# Mutating a nanobody against a bacterial endonuclease domain

The starting design was a 119-residue nanobody modelled against a bacterial endonuclease domain-containing protein.

Target sequence: MQQQRRMRGTTPEIEERAKELRANMTIPERVLWSALRKERQNGLHFRRQHPVERFIVDFCCTSKKLCIEVDGPIHDEQQERDSARTEYLEALGFRVLRFTNDEVMNALHLVVRRIQAALAEPG

Starting nanobody: QVQLVESGGGLVQAGGSLRLSCAASGITVRTYIMGWYRQAPGKERELVAGISAGVGITYYADSVKGRFTISRDNAKNTVYLQMNSLKPEDTAVYYCAAQSAKSKDVQYWGQGTQVTVSS

Predicted structure:
Amino acid sequence: MQQQRRMRGTTPEIEERAKELRANMTIPERVLWSALRKERQNGLHFRRQHPVERFIVDFCCTSKKLCIEVDGPIHDEQQERDSARTEYLEALGFRVLRFTNDEVMNALHLVVRRIQAALAEPG
Amino acid sequence: QVQLVESGGGLVQAGGSLRLSCAASGITVRTYIMGWYRQAPGKERELVAGISAGVGITYYADSVKGRFTISRDNAKNTVYLQMNSLKPEDTAVYYCAAQSAKSKDVQYWGQGTQVTVSS
């Protein structure tokens, strides 16, 4: 138990899954990634399909403890899973922003502004 | 049965143009997020252009912006990629992709069409 405490909290299985997700990113994820990559000019480095313990988050800026999730589900079961996932990440000190596929595709401008506002807040 | 069938690829001189077509059956292209990806040898597959469901808001990768145009013909259930001012760096297999707005995954892929740009 102690030898896993304060480690990355990932397994080889999760890291292999993250590689698969990076190779197979969806259309909205790729659209958002292209915008997030530009934040490197400001010294802010996002990682895509990043393992955080047992979860793989769509995007993460670890220096600001900000996770971004792009999600399309509408059903209540998926909302419960998303809420539990968010609570877990927040307990680890992360902030979580969640956007739908339609928000990314139709209103990328607004999505990027909300992310930039979150990045400007003190960590 | 959903099928996405690409056509229009081939060999073209640098500076030339090609139009790729993606004819869809089993889905209605208007209600899907549609995209063109490409993959060159030894490189990751990358999204080149996308078009949103319904409204039809377009996205382009920086490397093709101003040269490529994605469009949709709902009557023919077909998505196009007009590629102008082609460069050798555009050489790749091009894939049509479809994803519903509610999906966490790209649901359908075409077989791909080769585009080769000679210098």
């Amino acid at each position: 138990m102690q030898q896993q405490r304060r480690m990355r909290g990932t397994t080889p299985e999760i890291e292999e899954r993250a590689k698969e997700l990076r190779a197979n990113m969806t259309i909205p994820e790729r659209v958002l990634w292209s915008a997030l990559r530009k934040e490197r000019q400001n010294g802010l480095h996002f990682r895509r399909q990043h393992p955080v313990e047992r979860f793989i988050v769509d995007f993460c800026c670890t220096s600001k403890k900000l996770c971004i999730e792009v999600d399309g589900p509408i059903h209540d079961e998926q909302q419960e899973r998303d809420s539990a996932r968010t609570e877990y990440l927040e307990a680890l000190g992360f902030r979580v922003l969640r956007f739908t596929n339609d928000e990314v595709m139709n209103a990328l401008h607004l999505v990027v502004r909300r992310i930039q506002a979150a990045l400007a807040e003190p960590g | 049965q959903v099928q996405l069938v690409e056509s229009g690829g081939g060999l073209v001189q640098a500076g030339g143009s090609l139009r790729l077509s993606c004819a869809a059956s089993g889905i209605t292209v208007r209600t899907y997020i549609m995209g063109w990806y490409r993959q060159a040898p030894g490189k990751e597959r990358e999204l080149v252009a996308g078009i949103s469901a319904g409204v039809g808001i377009t996205y382009y990768a920086d490397s093709v912006k101003g040269r490529f145009t994605i469009s949709r013909d709902n009557a023919k259930n077909t998505v196009y990629l007009q590629m102008n001012s082609l460069k050798p760096e555009d050489t790749a297999v091009y894939y049509c992709a479809a994803q519903s707005a509610k999906s966490k995954d790209v649901q359908y892929w075409g077989q791909g069409t080769q585009v080769t740009v000679s210098s």

All structures and outcomes described here were computed, and none was measured in an experiment. Residues are numbered sequentially along each chain, without an antibody numbering scheme.

The nanobody lay across a largely helical surface. Its framework residues Y37 and L47 covered target I27 and R30, while E44 and D62 formed salt bridges to target R48 and K38. In CDR1, I33 touched target I27 and M105. CDR2 reached target N106 through S52 and I57, and target V31 and S34 through Y59. CDR3 ran from target T26 and P28 to N101, P73 and D71.

Each candidate was made from the running best, initially this design, and compared with it.

## 1. A101→S

The CDR3 mutation A101→S ranked higher and became the running best. Like alanine, serine hydrogen-bonded through its backbone to target N101, while elsewhere nanobody Y59 lost its hydrogen bond to target S34. A small hydroxyl plausibly suited these polar surroundings, but the contacts did not explain the gain.

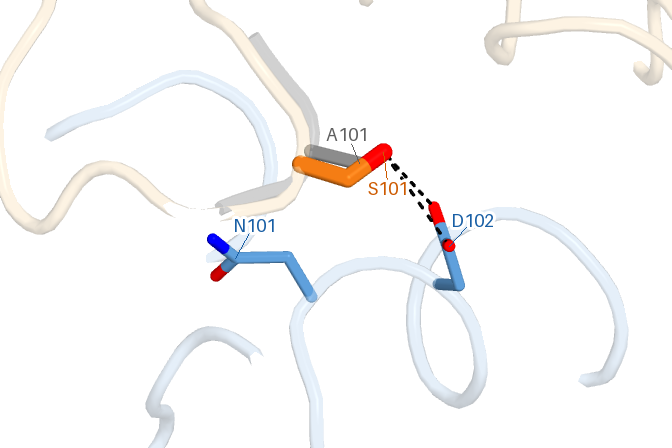
A101→S beside target N101 and D102, with the old side chain in gray, the new one in orange and target residues in blue. These views use one predicted model apiece and draw its polar contacts as dashes; the text follows the consensus of the predictions, so the two can differ.

## 2. S52→T

With S52→T in CDR2, predicted binding was greatly reduced, and the complex could not be modelled reliably. Serine had rested against target M105 and hydrogen-bonded to N106. Threonine retains the hydroxyl but adds a methyl group, which may have crowded the helix or turned the hydroxyl away from its partner.

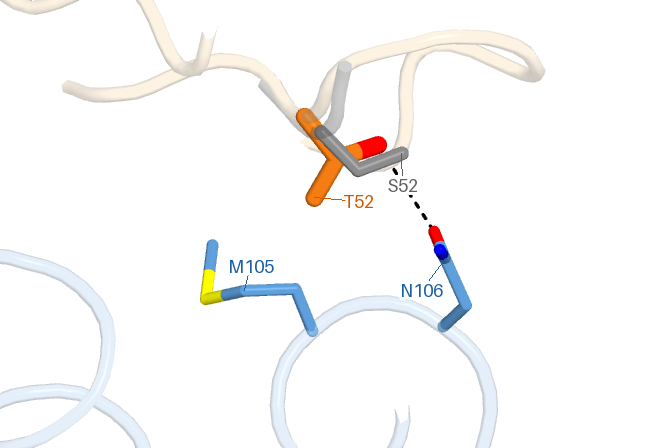
S52→T with target M105 and N106.

## 3. V55→N and K102→V

Combining V55→N in CDR2 with K102→V in CDR3 left predicted binding essentially unchanged, and neither was kept. Asparagine only grazed target N106, where valine had made firmer contact. At nanobody position 102, valine lay against target P73 as lysine had, suggesting that this contact needed no positive charge.

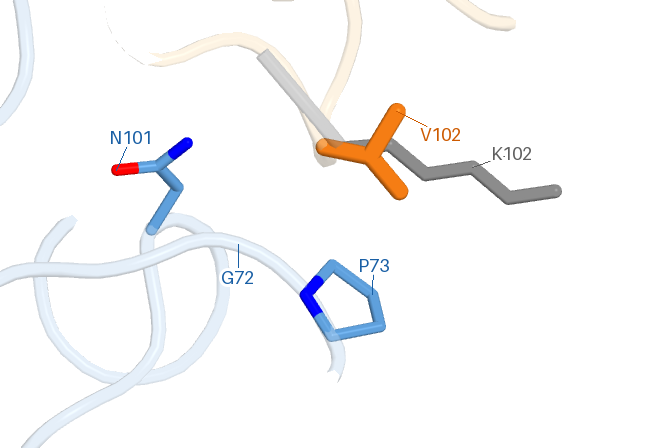
K102→V with target G72, P73 and N101.

## 4. Y59→T and A97→D

The candidate carrying Y59→T in CDR2 and A97→D in CDR3 ranked far lower, with no dependable placement on the target. Tyrosine had covered target V31 and S34, and alanine had just reached I27. Losing the ring or bringing a charge near hydrophobic I27 could each have been costly.

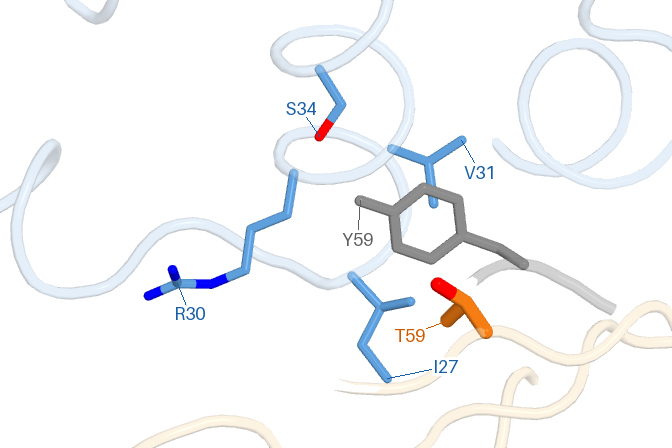
Y59→T with target I27, R30, V31 and S34.

## 5. I57→G and Y59→S

Predicted binding was reduced by the CDR2 mutations I57→G and Y59→S. Glycine replaced isoleucine's packing against target N106 with a backbone hydrogen bond, and serine touched target V31 but no longer S34.

Nanobody I33 gained contact with target P28, but the framework lost the Y37 hydrogen bond to the target I27 backbone, the E44 salt bridge to target R48 and the R45 backbone bond to target R30. Shrinking both side chains may have let the whole nanobody shift.

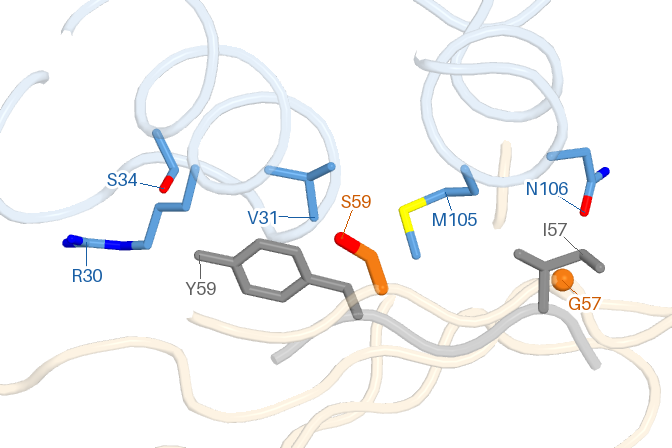
Y59→S and I57→G with target R30, V31, S34, M105 and N106.

## 6. I51→V and Y59→F

Pairing I51→V with Y59→F, both in CDR2, gave about the same rank, so the running best stood. Valine, like isoleucine, only brushed target M105. Phenylalanine preserved the contacts with target V31 and S34, implying that the tyrosine hydroxyl was dispensable when the ring remained.

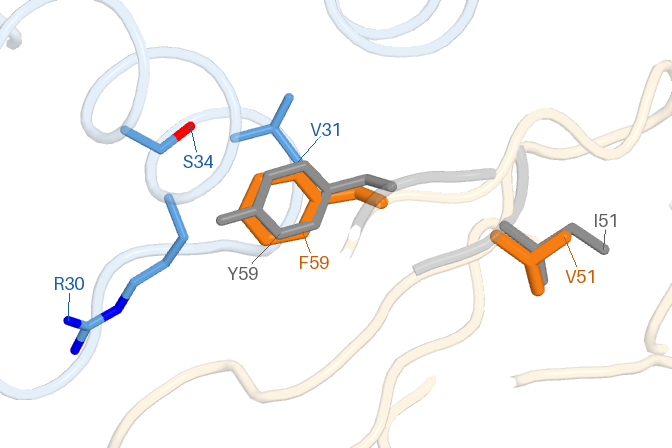
Y59→F and I51→V with target R30, V31 and S34.

## 7. I33→P and G35→I

The CDR1 mutations I33→P and G35→I sharply reduced predicted binding and left the pose uncertain. Nanobody I33 had bridged hydrophobic target I27 and M105, with G35 at the edge of I27. Proline may have distorted the backbone, or isoleucine may have overfilled glycine's space; this candidate could not separate the two.

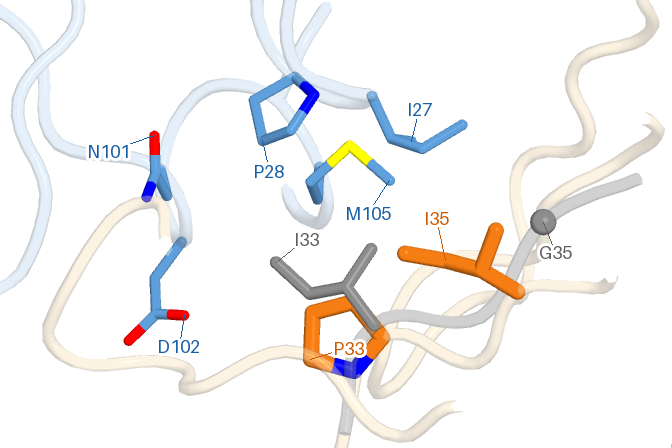
I33→P and G35→I with target I27, P28, N101, D102 and M105.

## 8. S52→A and Y59→L

Together, S52→A and Y59→L in CDR2 ranked far lower, and no convincing complex emerged. Alanine removed the hydroxyl available to target N106, while leucine replaced the flat ring over target V31 and S34 with a branched chain. Either could have been responsible, although the S52→T result had already suggested that position 52 was sensitive.

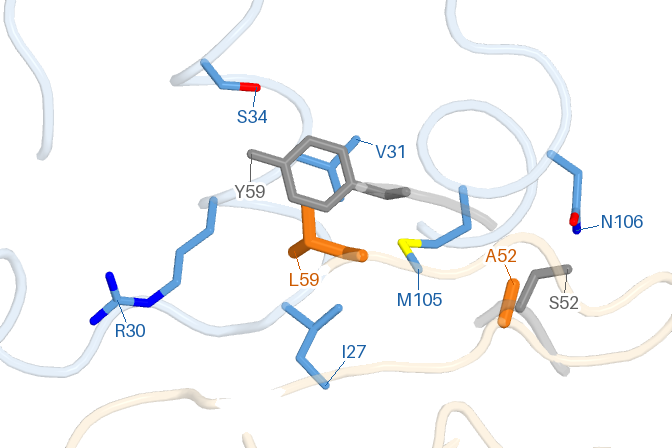
Y59→L and S52→A with target I27, R30, V31, S34, M105 and N106.

## 9. V55→K and S101→A

Predicted binding held roughly steady with V55→K in CDR2 and the CDR3 reversion S101→A, and neither was carried forward. Lysine took over valine's contact with target N106, and alanine kept the backbone bond to target N101. Since serine had earlier outranked alanine, lysine might have offset a loss, but the contacts offered no evidence of this.

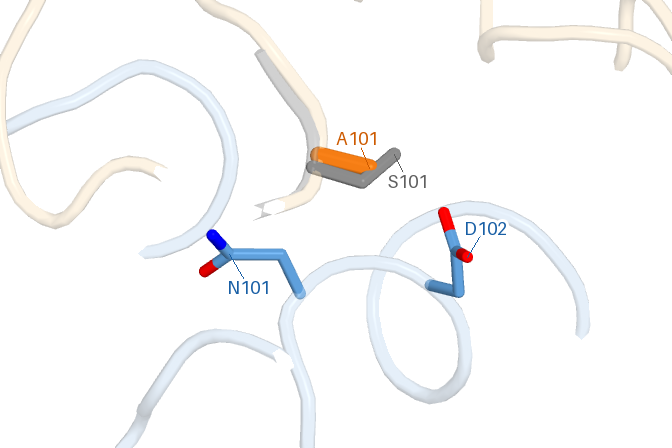
S101→A with target N101 and D102.

## 10. I57→V and D105→E

I57→V in CDR2 and D105→E in CDR3 improved predicted binding, and both joined S101 in the running best. Valine still leaned on target N106, and glutamate, like aspartate, only skimmed target T26. Each mutation preserved its side chain's chemistry while adjusting its length. The contacts revealed neither why the pair helped nor which mattered.

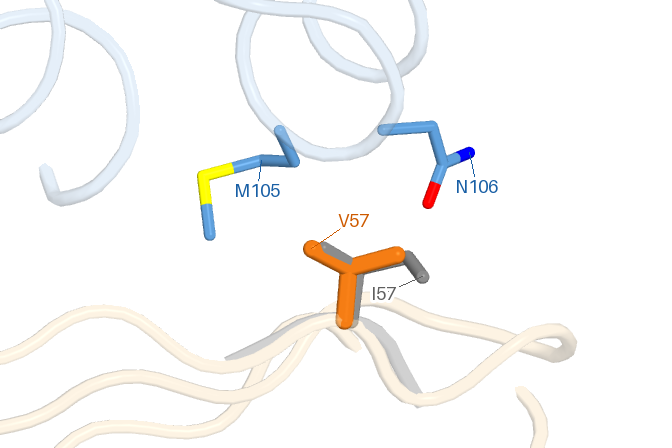
I57→V with target M105 and N106.

## 11. V106→I

The rank stayed about level after V106→I in CDR3, which was not retained. Valine had lightly touched target T26 and I27. Isoleucine sat more firmly against T26, but nanobody Y37 lost contact with target R30, so the gain and loss may have cancelled.

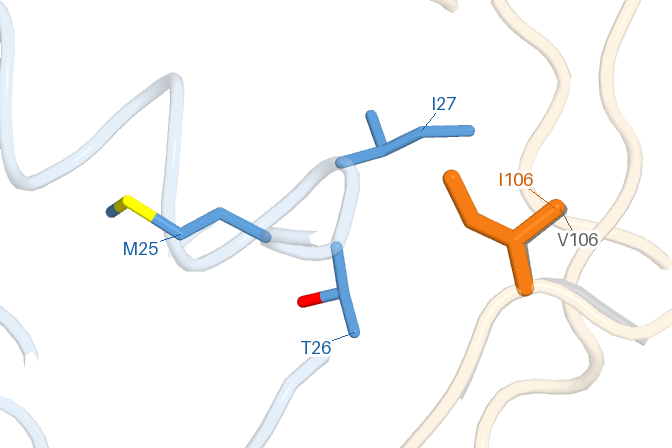
V106→I with target M25, T26 and I27.

## 12. Q99→R and S101→Y

Predicted binding fell steeply with Q99→R and S101→Y in CDR3, and the nanobody could not be placed with confidence. Glutamine had lain against target T26 and P28 and hydrogen-bonded to the I27 backbone. In the running best, serine bonded to target D102 as well as holding N101 through its backbone. Either larger replacement could have disrupted this close polar fit.

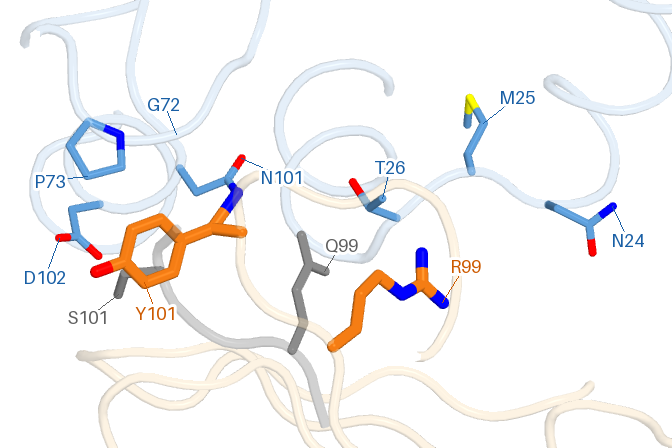
S101→Y and Q99→R with target N24, M25, T26, G72, P73, N101 and D102.

## 13. V106→W

On its own, V106→W in CDR3 ranked far lower and yielded no trustworthy pose. Valine's contact with target T26 and I27 had been light, but light contact need not mean spare room. Because isoleucine had been tolerated, the much larger indole ring probably exceeded the available space.

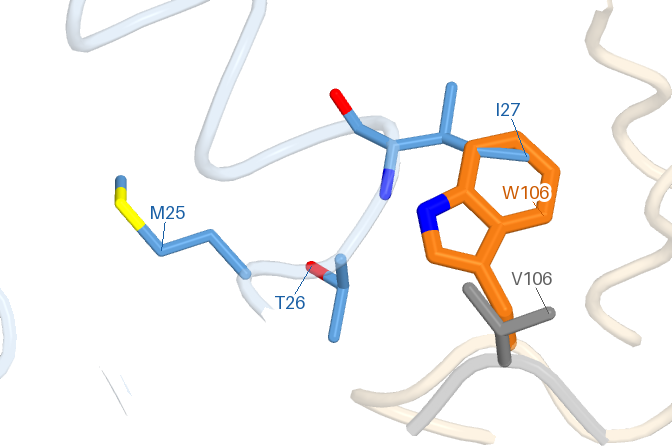
V106→W with target M25, T26 and I27, the variant laid onto the earlier design's pose.

## 14. K102→R and K104→R

The CDR3 mutations K102→R and K104→R made little difference to predicted binding and were set aside. Nanobody R102 kept the contact with target P73. R104 preserved lysine's salt bridge to target D71, added one to D82 and touched Q78. Arginine suited this acidic patch, yet its extra contacts brought no evident advantage.

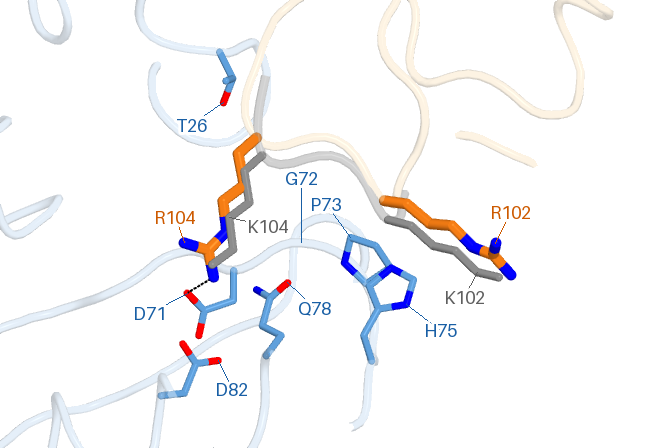
K104→R and K102→R with target T26, D71, G72, P73, H75, Q78 and D82.

## 15. K102→S

Predicted binding was essentially unchanged by K102→S in CDR3, so lysine stayed. Even serine maintained contact with target P73. Together with the valine and arginine candidates, this suggested that neither length nor charge mattered much here.

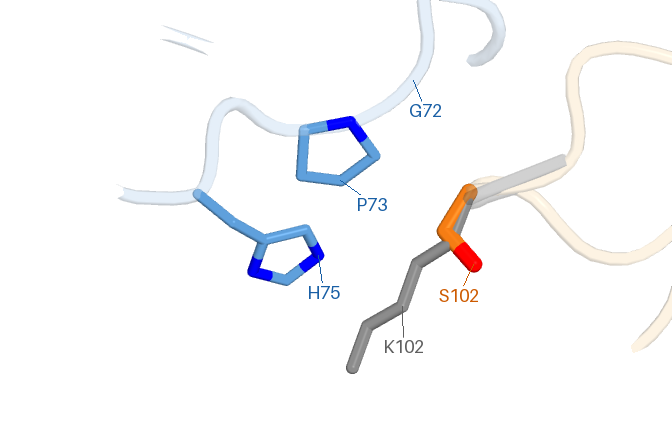
K102→S with target G72, P73 and H75.

## 16. V55→G and V106→Q

A lower rank followed V55→G in CDR2 and V106→Q in CDR3. The valines had touched target N106 and target T26 and I27, respectively, whereas neither replacement held a consistent contact. Nanobody K104 gained salt bridges to target E29 and D58 and a hydrogen bond to the V70 backbone.

However, nanobody Q99 lost its bond to the target I27 backbone and its contact with P28, and nanobody R45 lost its backbone bond to target R30. The nanobody appeared to have shifted, with the new charge pairs failing to compensate.

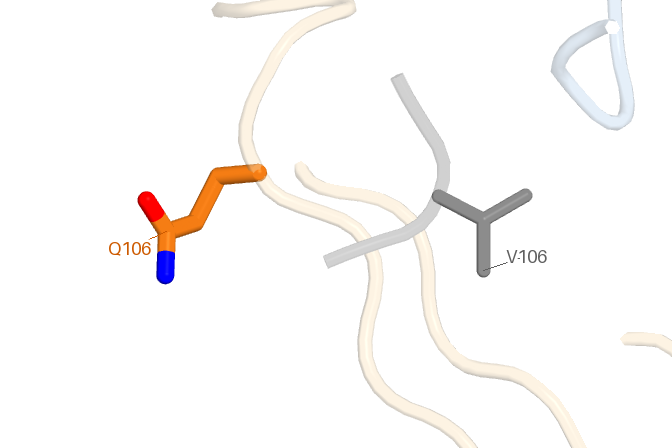
V106→Q, with the old binder laid onto the new pose and no target residue close enough to draw.

## 17. A53→Y and S101→F

Introducing A53→Y in CDR2 and S101→F in CDR3 greatly reduced predicted binding, leaving the docking unresolved. Alanine had been at the fringe of target N106, and serine had bonded to target N101 and D102. Either ring may have crowded that helix. As with S101→Y, a second mutation prevented assigning the loss to position 101 alone.

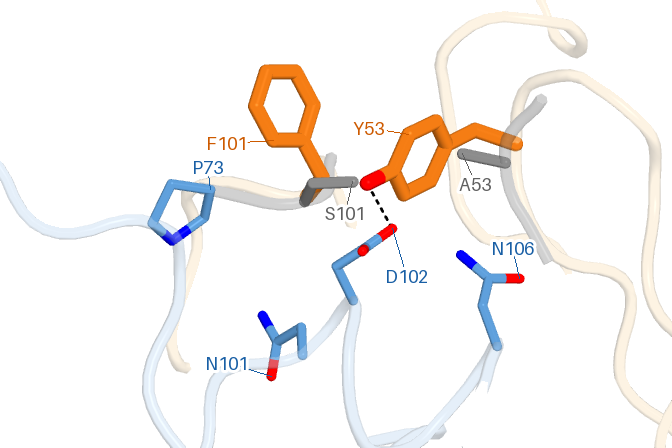
S101→F and A53→Y with target P73, N101, D102 and N106.

## 18. V55→K and Q107→N

The candidate with V55→K in CDR2 and Q107→N in CDR3 ranked higher and became the running best. Lysine lay against target N106 as valine had, plausibly using its hydrocarbon stem. Neither residue at nanobody position 107 made lasting contact with the target. The contacts left the improvement unexplained, and neither mutation had been tested alone.

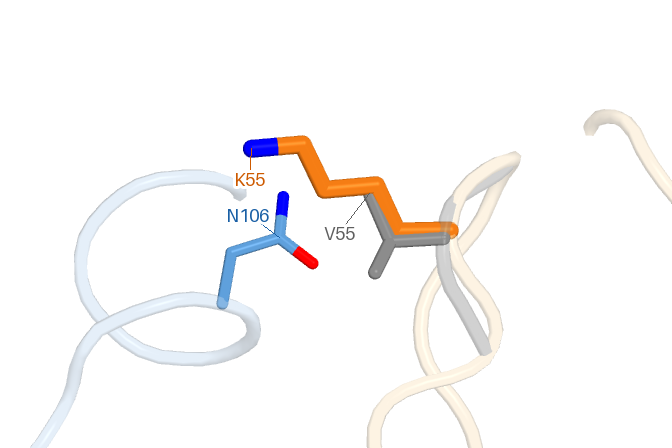
V55→K with target N106.

## The resulting design and the target's preferences

The best design overall carried V55→K, I57→V, A101→S, D105→E and Q107→N. It ranked far higher than the start, and its interface was predicted with confidence.

Final nanobody: QVQLVESGGGLVQAGGSLRLSCAASGITVRTYIMGWYRQAPGKERELVAGISAGKGVTYYADSVKGRFTISRDNAKNTVYLQMNSLKPEDTAVYYCAAQSSKSKEVNYWGQGTQVTVSS

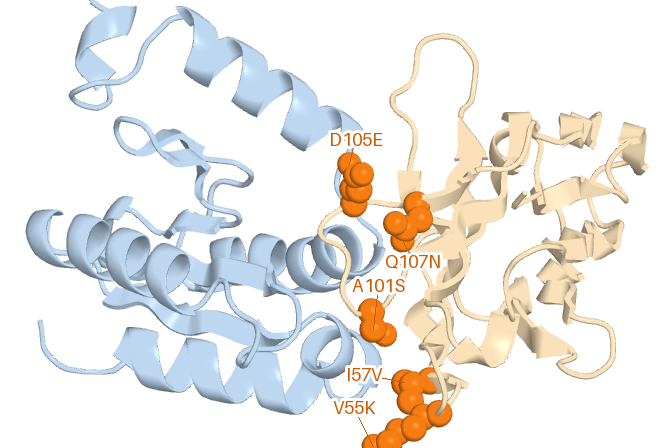
The whole final complex, with the target in pale blue, the nanobody in pale orange and side chains differing from the start as orange spheres.

The predictions favored hydrophobic cover for target I27 and its neighbors M105 and R30, supplied by nanobody I33, Y37 and L47. Hydrogen bonds from Y37 and Q99 engaged the target backbone around I27. An aromatic ring at nanobody position 59 suited target V31 and S34, while K104 and D62 complemented target D71 and K38, although these charges were never removed to test their worth.

Along the target helix from N101 to N106, the predictions favored small polar side chains: serine at nanobody positions 52 and 101, supported by backbone bonds from positions 101 and 103. Side chains at nanobody positions 55 and 57 rested against target N106, valine or isoleucine fitted nanobody position 106, and nanobody position 102 accepted varied chemistry.

The clearest mutations to avoid were S52→T and V106→W, each of which alone greatly reduced predicted binding. Paired mutations also argued, less directly, against bulk at nanobody positions 35, 53, 99 and 101, proline at 33, charge at 97, glycine at 55 or 57, and losing the ring at 59.